# Side-chain replacements in a minibinder against a NifX family protein

The starting design was a 92-residue minibinder whose sheet lay against the helices of a putative Fe-Mo cluster-binding NifX family protein from bacteria. All structures and effects on binding described here were predicted by a model, not measured in a laboratory.

Target sequence: MKIAIPAEEKSMDSNINESFGRTPYILLYNTITKESEFLDNSAVVAQGGAGVRVAQVVADNGIKALITLRCGENAEKALNSAEVLIYKGINETVKRNIEKFIAEELYLLDEFHEGFHGH

Starting design: MIYSLYLVIYKKDPKLKELFKKIADELKNDPEFKDSFDFLVVGPYSSSIYFESEDEEIIYKIEEKLEELVKKNKVKDALIIIHDEEEELKNE

Folding the sequences together gives this model.
């Protein structure tokens, strides 16, 4: 499965970035082949519509799941339209988030929101 | 203030890609809209066109034209997203 994780730095030991749309780097990781690639997102961050632009980059790289701490409304719409699942990450390293994801210890963002439908 | 409009299609279908290119070419070459055109991307999984302008009215005219072309060409699963300064802040 190909997954994406916003990263503060170009390293597996980097912390996950708090902002999906404004992240400087995006890790692309294949959980089967264990291949990794960092995309430089800094040029996209400087433009309008950053969340939607990043969502398209993720979708165009064949990503099936995004691990992120937060996701803006427009980015969420774009990712859902591209059939990319959104998992709630932990505020730790990218590597740690990958370990948690493979261990099936991360939850879908929609599952958390589903528990709030009575609000 | 800068306003922006995305049209994006998240499908691999070659027929939808060709239809998207036709719509995009009409808009980016339209004398009224061409100066607001920024980029067109046709990727393996998605296709998008992006416009921005300091004139909000131009963005809504582009949206109106896009909706017309999407309906005329029977494009399915097209996503149109319009951003302004407030919407950009929400994307954090």
């Amino acid at each position: 499965m190909k997954i994406a994780i916003p990263a503060e730095e170009k390293s597996m030991d980097s912390n996950i970035n708090e902002s999906f749309g404004r992240t400087p780097y995006i890790l692309l990781y294949n959980t089967i082949t264990k291949e990794s690639e960092f995309l430089d997102n800094s040029a996209v961050v400087a433009q309008g519509g950053a969340g939607v632009r990043v969502a398209q980059v993720v979708a165009d790289n064949g990503i099936k799941a995004l691990i992120t701490l937060r996701c803006g409304e427009n980015a969420e719409k774009a990712l859902n339209s591209a059939e990319v699942l959104i998992y709630k990450g932990i505020n730790e390293t990218v590597k740690r988030n990958i370990e948690k994801f493979i261990a099936e210890e991360l939850y879908l963002l929609d599952e958390f929101h589903e528990g709030f439908h009575g609000h | 203030m800068i306003y922006s409009l995305y049209l994006v299609i998240y499908k691999k279908d070659p027929k939808l890609k060709e239809l998207f290119k036709k719509i995009a070419d009409e808009l980016k070459n339209d004398p009224e809209f061409k100066d607001s055109f920024d980029f067109l991307v046709v990727g393996p999984y998605s296709s998008s066109i992006y416009f921005e302008s300091e004139d909000e009215e131009i963005i809504y005219k582009i949206e109106e034209k896009l909706e017309e072309l999407v309906k005329k060409n029977k494009v399915k699963d097209a996503l149109i997203i319009i951003h302004d300064e407030e919407e950009e802040l929400k994307n954090e």

At the centre, binder S46 and S48 hydrogen-bonded to target Q56, while binder F39 and Y50 rested against target R53. Binder Y10 lay on target A59, A78, S81 and A82, and binder Y45 met target A59 and D60. The binder's last residue, E92, reached target R22. Each design below was compared with the parent sequence, meaning the best one up to that point.

## 1. Y10F+Y45N

With Y10F+Y45N, predicted binding was greatly improved. Binder F10 kept the tyrosine's alanine-rich patch and added target Q56, while N45 gained a hydrogen bond to the backbone of target A59. Losing a hydroxyl may suit the largely nonpolar patch, and an amide may suit exposed backbone, but the two effects were not separated. Both replacements entered the parent sequence.

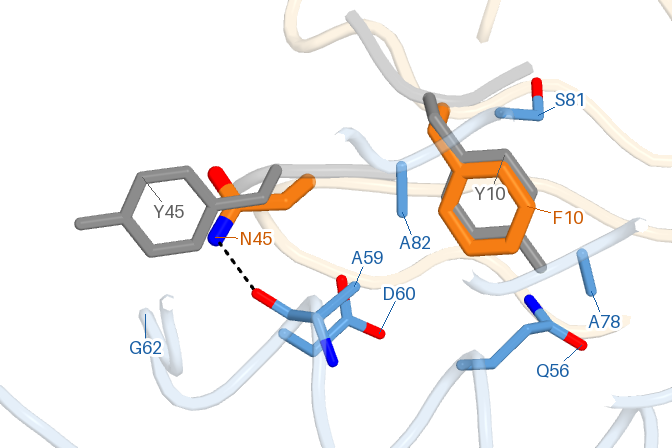
Y10F+Y45N near target Q56, A59, D60 and A78, with old side chains gray, new ones orange and target residues blue. Only one of the repeated predictions is pictured each time, with dashes for its possible hydrogen bonds; the description keeps to bonds found in a majority of the models.

## 2. G43L+E88R

G43L+E88R was far less likely to bind, by the model, and was dropped. In the parent sequence, G43 had grazed target D60 and E88 had hydrogen-bonded to target N74. The new design could not be placed reliably, so contacts cannot explain the result.

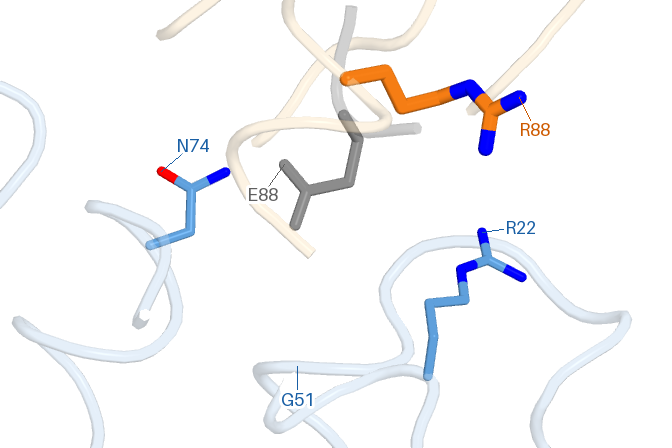
E88R with target R22, G51 and N74.

## 3. V8T+N45R

V8T+N45R was expected to hurt binding badly and was not kept. Binder V8 had rested against target Q56, whereas T8 only brushed target V52. Binder R45 reached target G62 but lacked asparagine's hydrogen bond to the target A59 backbone. Either loss could have mattered.

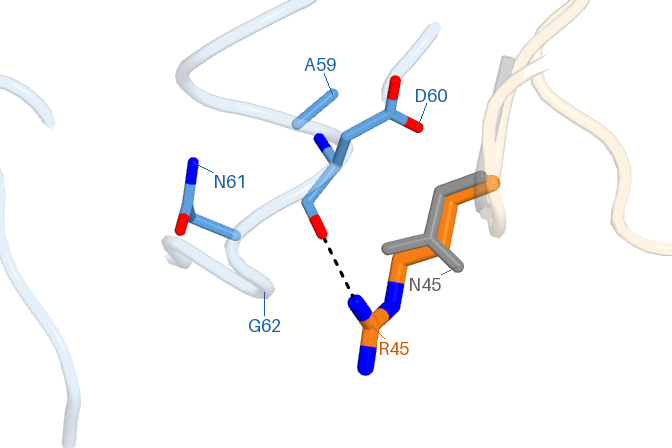
N45R beside target A59, D60, N61 and G62.

## 4. S48G

S48G improved predicted binding and joined the parent sequence. Glycine gave up serine's hydrogen bond to target Q56, but binder V41 now met that glutamine and binder F10 reached target A55. Removing the side chain may have let the sheet settle against the helix, a fit worth more than the hydrogen bond.

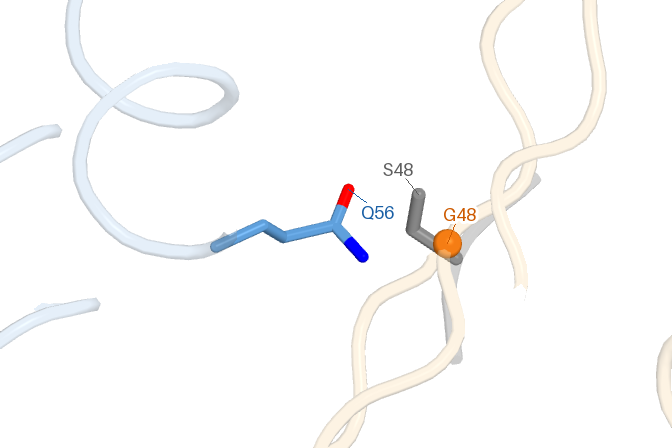
S48G opposite target Q56.

## 5. L16V+N91D

L16V+N91D left predicted binding essentially unchanged, and the parent sequence stood. Binder position 16 had no lasting target contact with either residue. Binder N91 had skimmed target G72 and E73, while D91 hydrogen-bonded to the backbone of target E73, N74 and A75. Loss of the bond between binder H83 and target N74 may have offset this gain.

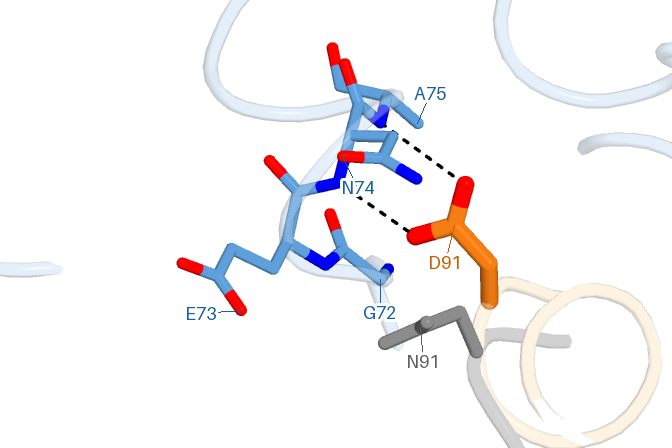
N91D with target G72, E73, N74 and A75.

## 6. I81T+E88L

I81T+E88L made little difference to predicted binding and was not retained. Binder T81 touched target N74 as isoleucine had. Binder L88 lost glutamate's salt bridge to target R22 and found no steady partner, suggesting that this bridge was dispensable.

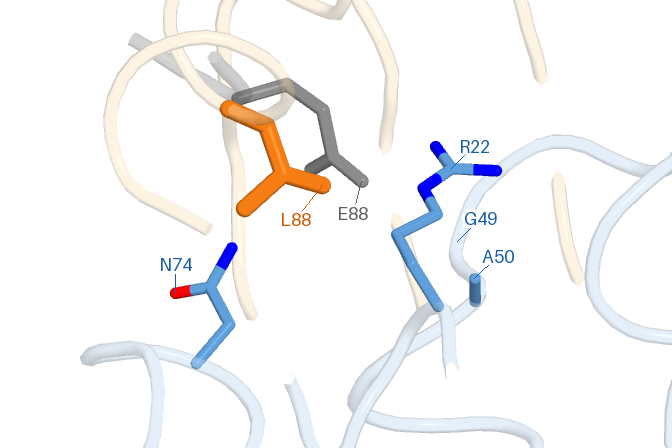
E88L with target R22, G49, A50 and N74.

## 7. V8N+S47Y

Predicted binding fell sharply with V8N+S47Y, which was discarded. Binder N8 exchanged valine's nonpolar contact with target Q56 for a hydrogen bond, and binder F10 lost target A55. Binder position 47 hardly met the target before or after, although tyrosine's bulk could have acted indirectly.

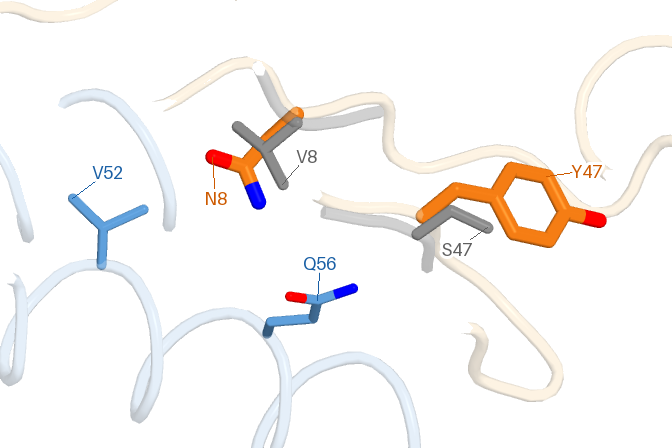
V8N+S47Y near target V52 and Q56.

## 8. F10Y+V41H

By the model, F10Y+V41H was much less likely to bind, so the parent sequence stayed. With its hydroxyl restored, binder residue 10 no longer reached target A55. Binder H41 hydrogen-bonded to target D60 but lost valine's contact with target R53. Target Q56 also lost its bond to binder S46, suggesting that the larger side chains disturbed the central fit.

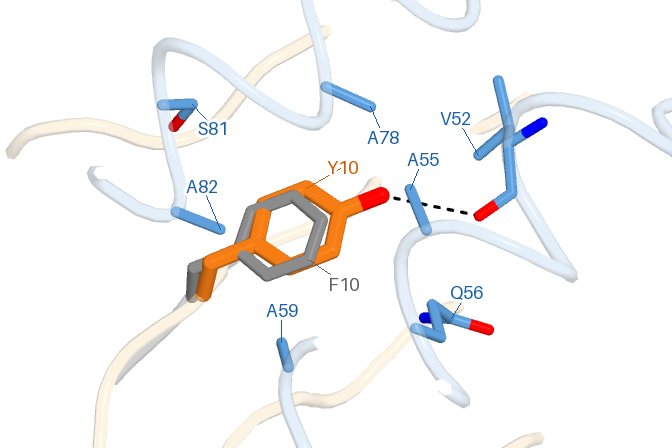
F10Y among target A55, Q56, A59 and A78.

## 9. F10Y+E92R

F10Y+E92R greatly reduced predicted binding and was set aside. Binder Y10 again missed target A55, while R92 put a positive charge beside target R22, where glutamate had formed a salt bridge. Both repulsion and a poorer ring fit were plausible causes.

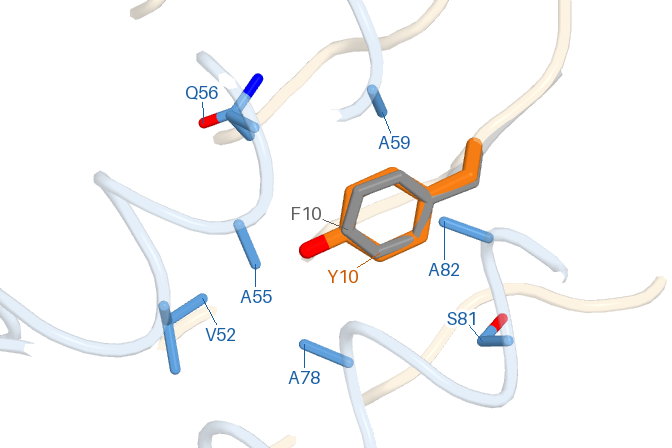
F10Y with target A55, A78, S81 and A82.

## 10. F10L+G48L

F10L+G48L was expected to hurt severely and was not carried forward. Binder L10 held most of the ring's contacts but lost target S81. Binder L48 pressed against target R53 and Q56, and binder V8 and V41 both lost that glutamine, as though leucine had wedged the surfaces apart.

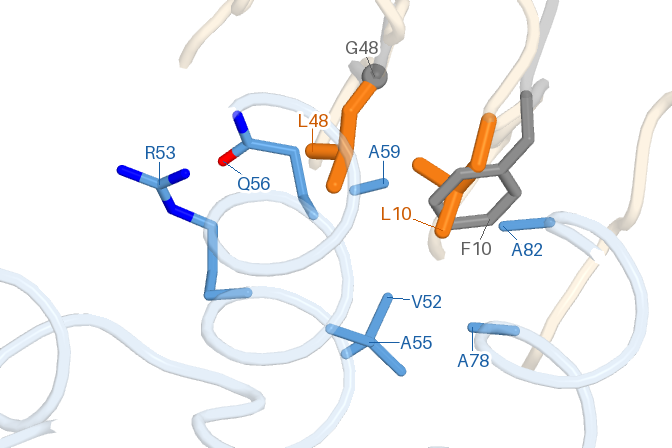
F10L+G48L with target R53, A55, Q56 and A78.

## 11. F39D+E92N

F39D+E92N was expected to help, and this design became the parent sequence. Binder D39 replaced an aromatic contact with a salt bridge to target R53, and neighbouring D38 formed one too. Binder N92 gave up the bridge to target R22 but stayed against it, hydrogen-bonding through its backbone to target S19 and R70. Pairing acids with arginine offers a likely explanation, though neither replacement was tested alone.

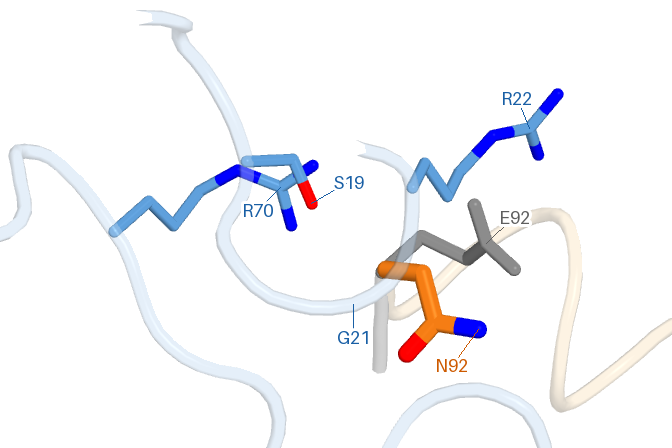
E92N beside target S19, G21, R22 and R70.

## 12. G48T+N92W

G48T+N92W reduced predicted binding and was dropped. Binder T48 restored a hydrogen bond to target Q56, and W92 left target S19 and R70 for a broad surface including V52, N74 and A78. Meanwhile, binder V8 lost target V52 and Q56. The new contacts apparently did not repay the disturbance at the centre.

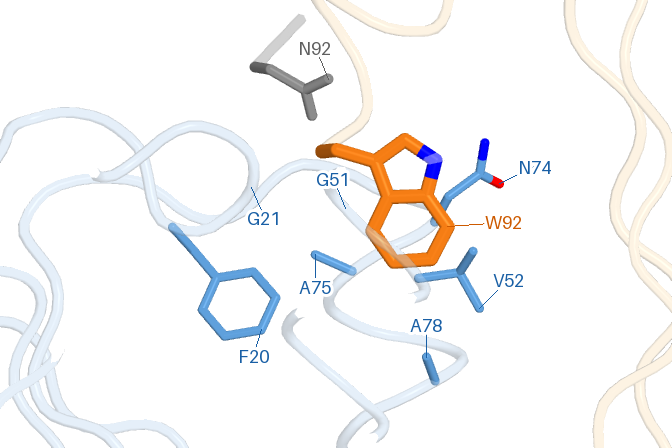
N92W near target G21, V52, N74 and A78, with the old binder laid onto the new pose.

## 13. V8H+V41N

The model made V8H+V41N far less likely to bind, and it was not kept. Binder H8 still touched target V52 and Q56, and N41 added a hydrogen bond to the latter. These contacts alone did not explain the decline, although the separation of binder F10 from target A55 hinted at a poorer fit.

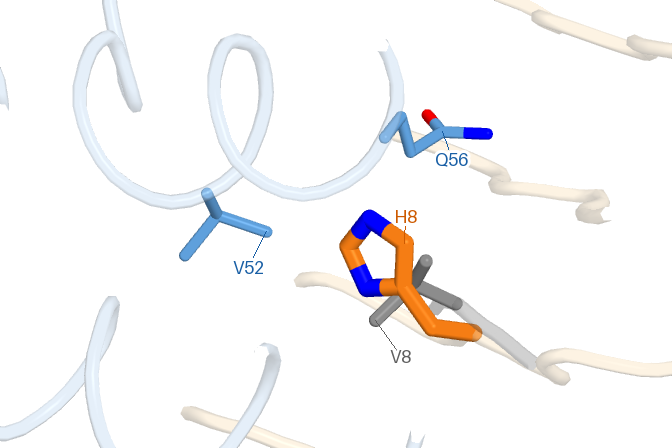
V8H against target V52 and Q56.

## 14. V8Q+I81W

With V8Q+I81W, predicted binding dropped steeply, leaving the parent sequence in place. Binder Q8 traded valine's contacts for a hydrogen bond to the target V52 backbone. Binder W81 kept target N74 and added V52, while binder L79 lost target K77 and S81. Burying an amide or accommodating the large ring may have been costly.

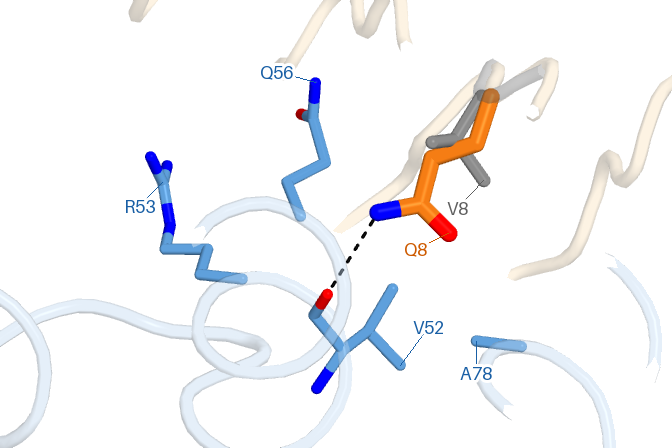
V8Q with target V52, R53, Q56 and A78.

## 15. I81S

I81S was about neutral for predicted binding and was not adopted. The serine only grazed target N74, but binder H83 gained a hydrogen bond to that residue, perhaps compensating. A large hydrophobic side chain seemed unnecessary at binder position 81.

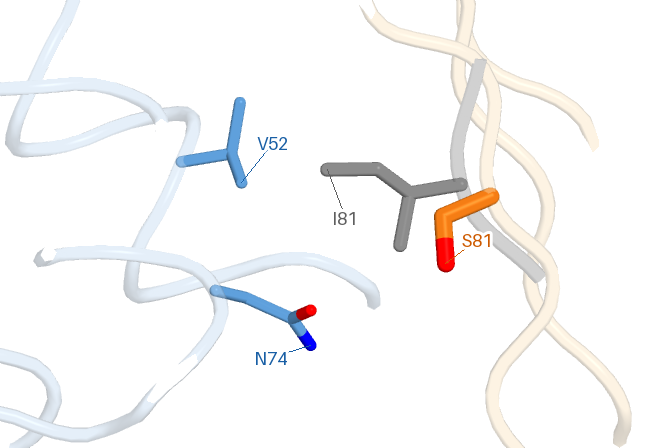
I81S near target V52 and N74.

## 16. G48Y+E88L

G48Y+E88L was expected to hurt greatly and was discarded. Binder Y48 lay against target Q56, and L88 lost glutamate's hydrogen bonds to the backbone of target G49 and A50. The binder shifted, breaking its D39 salt bridge to target R53. Since E88L was tolerated in design 6, tyrosine was the likelier cause, although E88 had different contacts then.

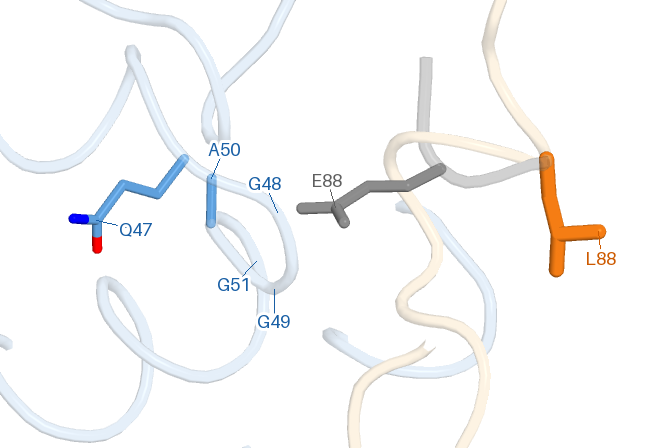
E88L beside target Q47, G48, G49, A50 and G51.

## 17. N45Y+L79F

Predicted binding was reduced by N45Y+L79F, and neither replacement was kept. Binder Y45 stayed against target A59 and D60 but, like arginine earlier, lacked the bond to the A59 backbone. Binder F79 retained target K77 and A78 but lost S81. Either change could have contributed.

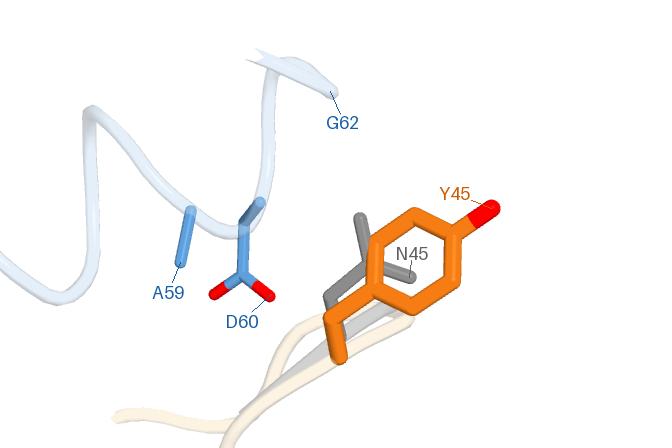
N45Y with target A59, D60 and G62.

## What the target wants from a binder

Design 11, carrying Y10F+F39D+Y45N+S48G+E92N, was the best overall. Its interface was confidently modelled, and its predicted binding was far better than that of the starting design.

Final sequence: MIYSLYLVIFKKDPKLKELFKKIADELKNDPEFKDSFDDLVVGPNSSGIYFESEDEEIIYKIEEKLEELVKKNKVKDALIIIHDEEEELKNN

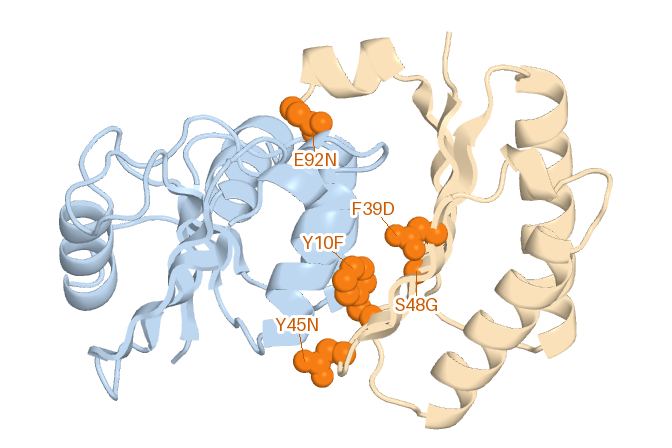
The final complex, with the target pale blue, the binder pale orange and side chains differing from the start as orange spheres.

The predictions favor a close fit around target V52 and Q56, with valines at binder positions 8 and 41 and glycine at 48, supported by binder Y6, S46 and Y50. Around this centre they favor binder F10 on the alanine-rich patch, N45 at the target A59 backbone, aspartates at 38 and 39 facing target R53, and neutral N92 beside target R22. Among the retained replacements, only S48G was tested alone.

Designs fared worse in the model when they contained polar replacements at binder position 8 or 41, larger residues at 48, tyrosine at 10, or arginine next to target R22, although these always came paired with another change. Binder position 81 tolerated small polar residues. Overall, the predictions favor preserving the central fit over adding hydrogen bonds at its expense.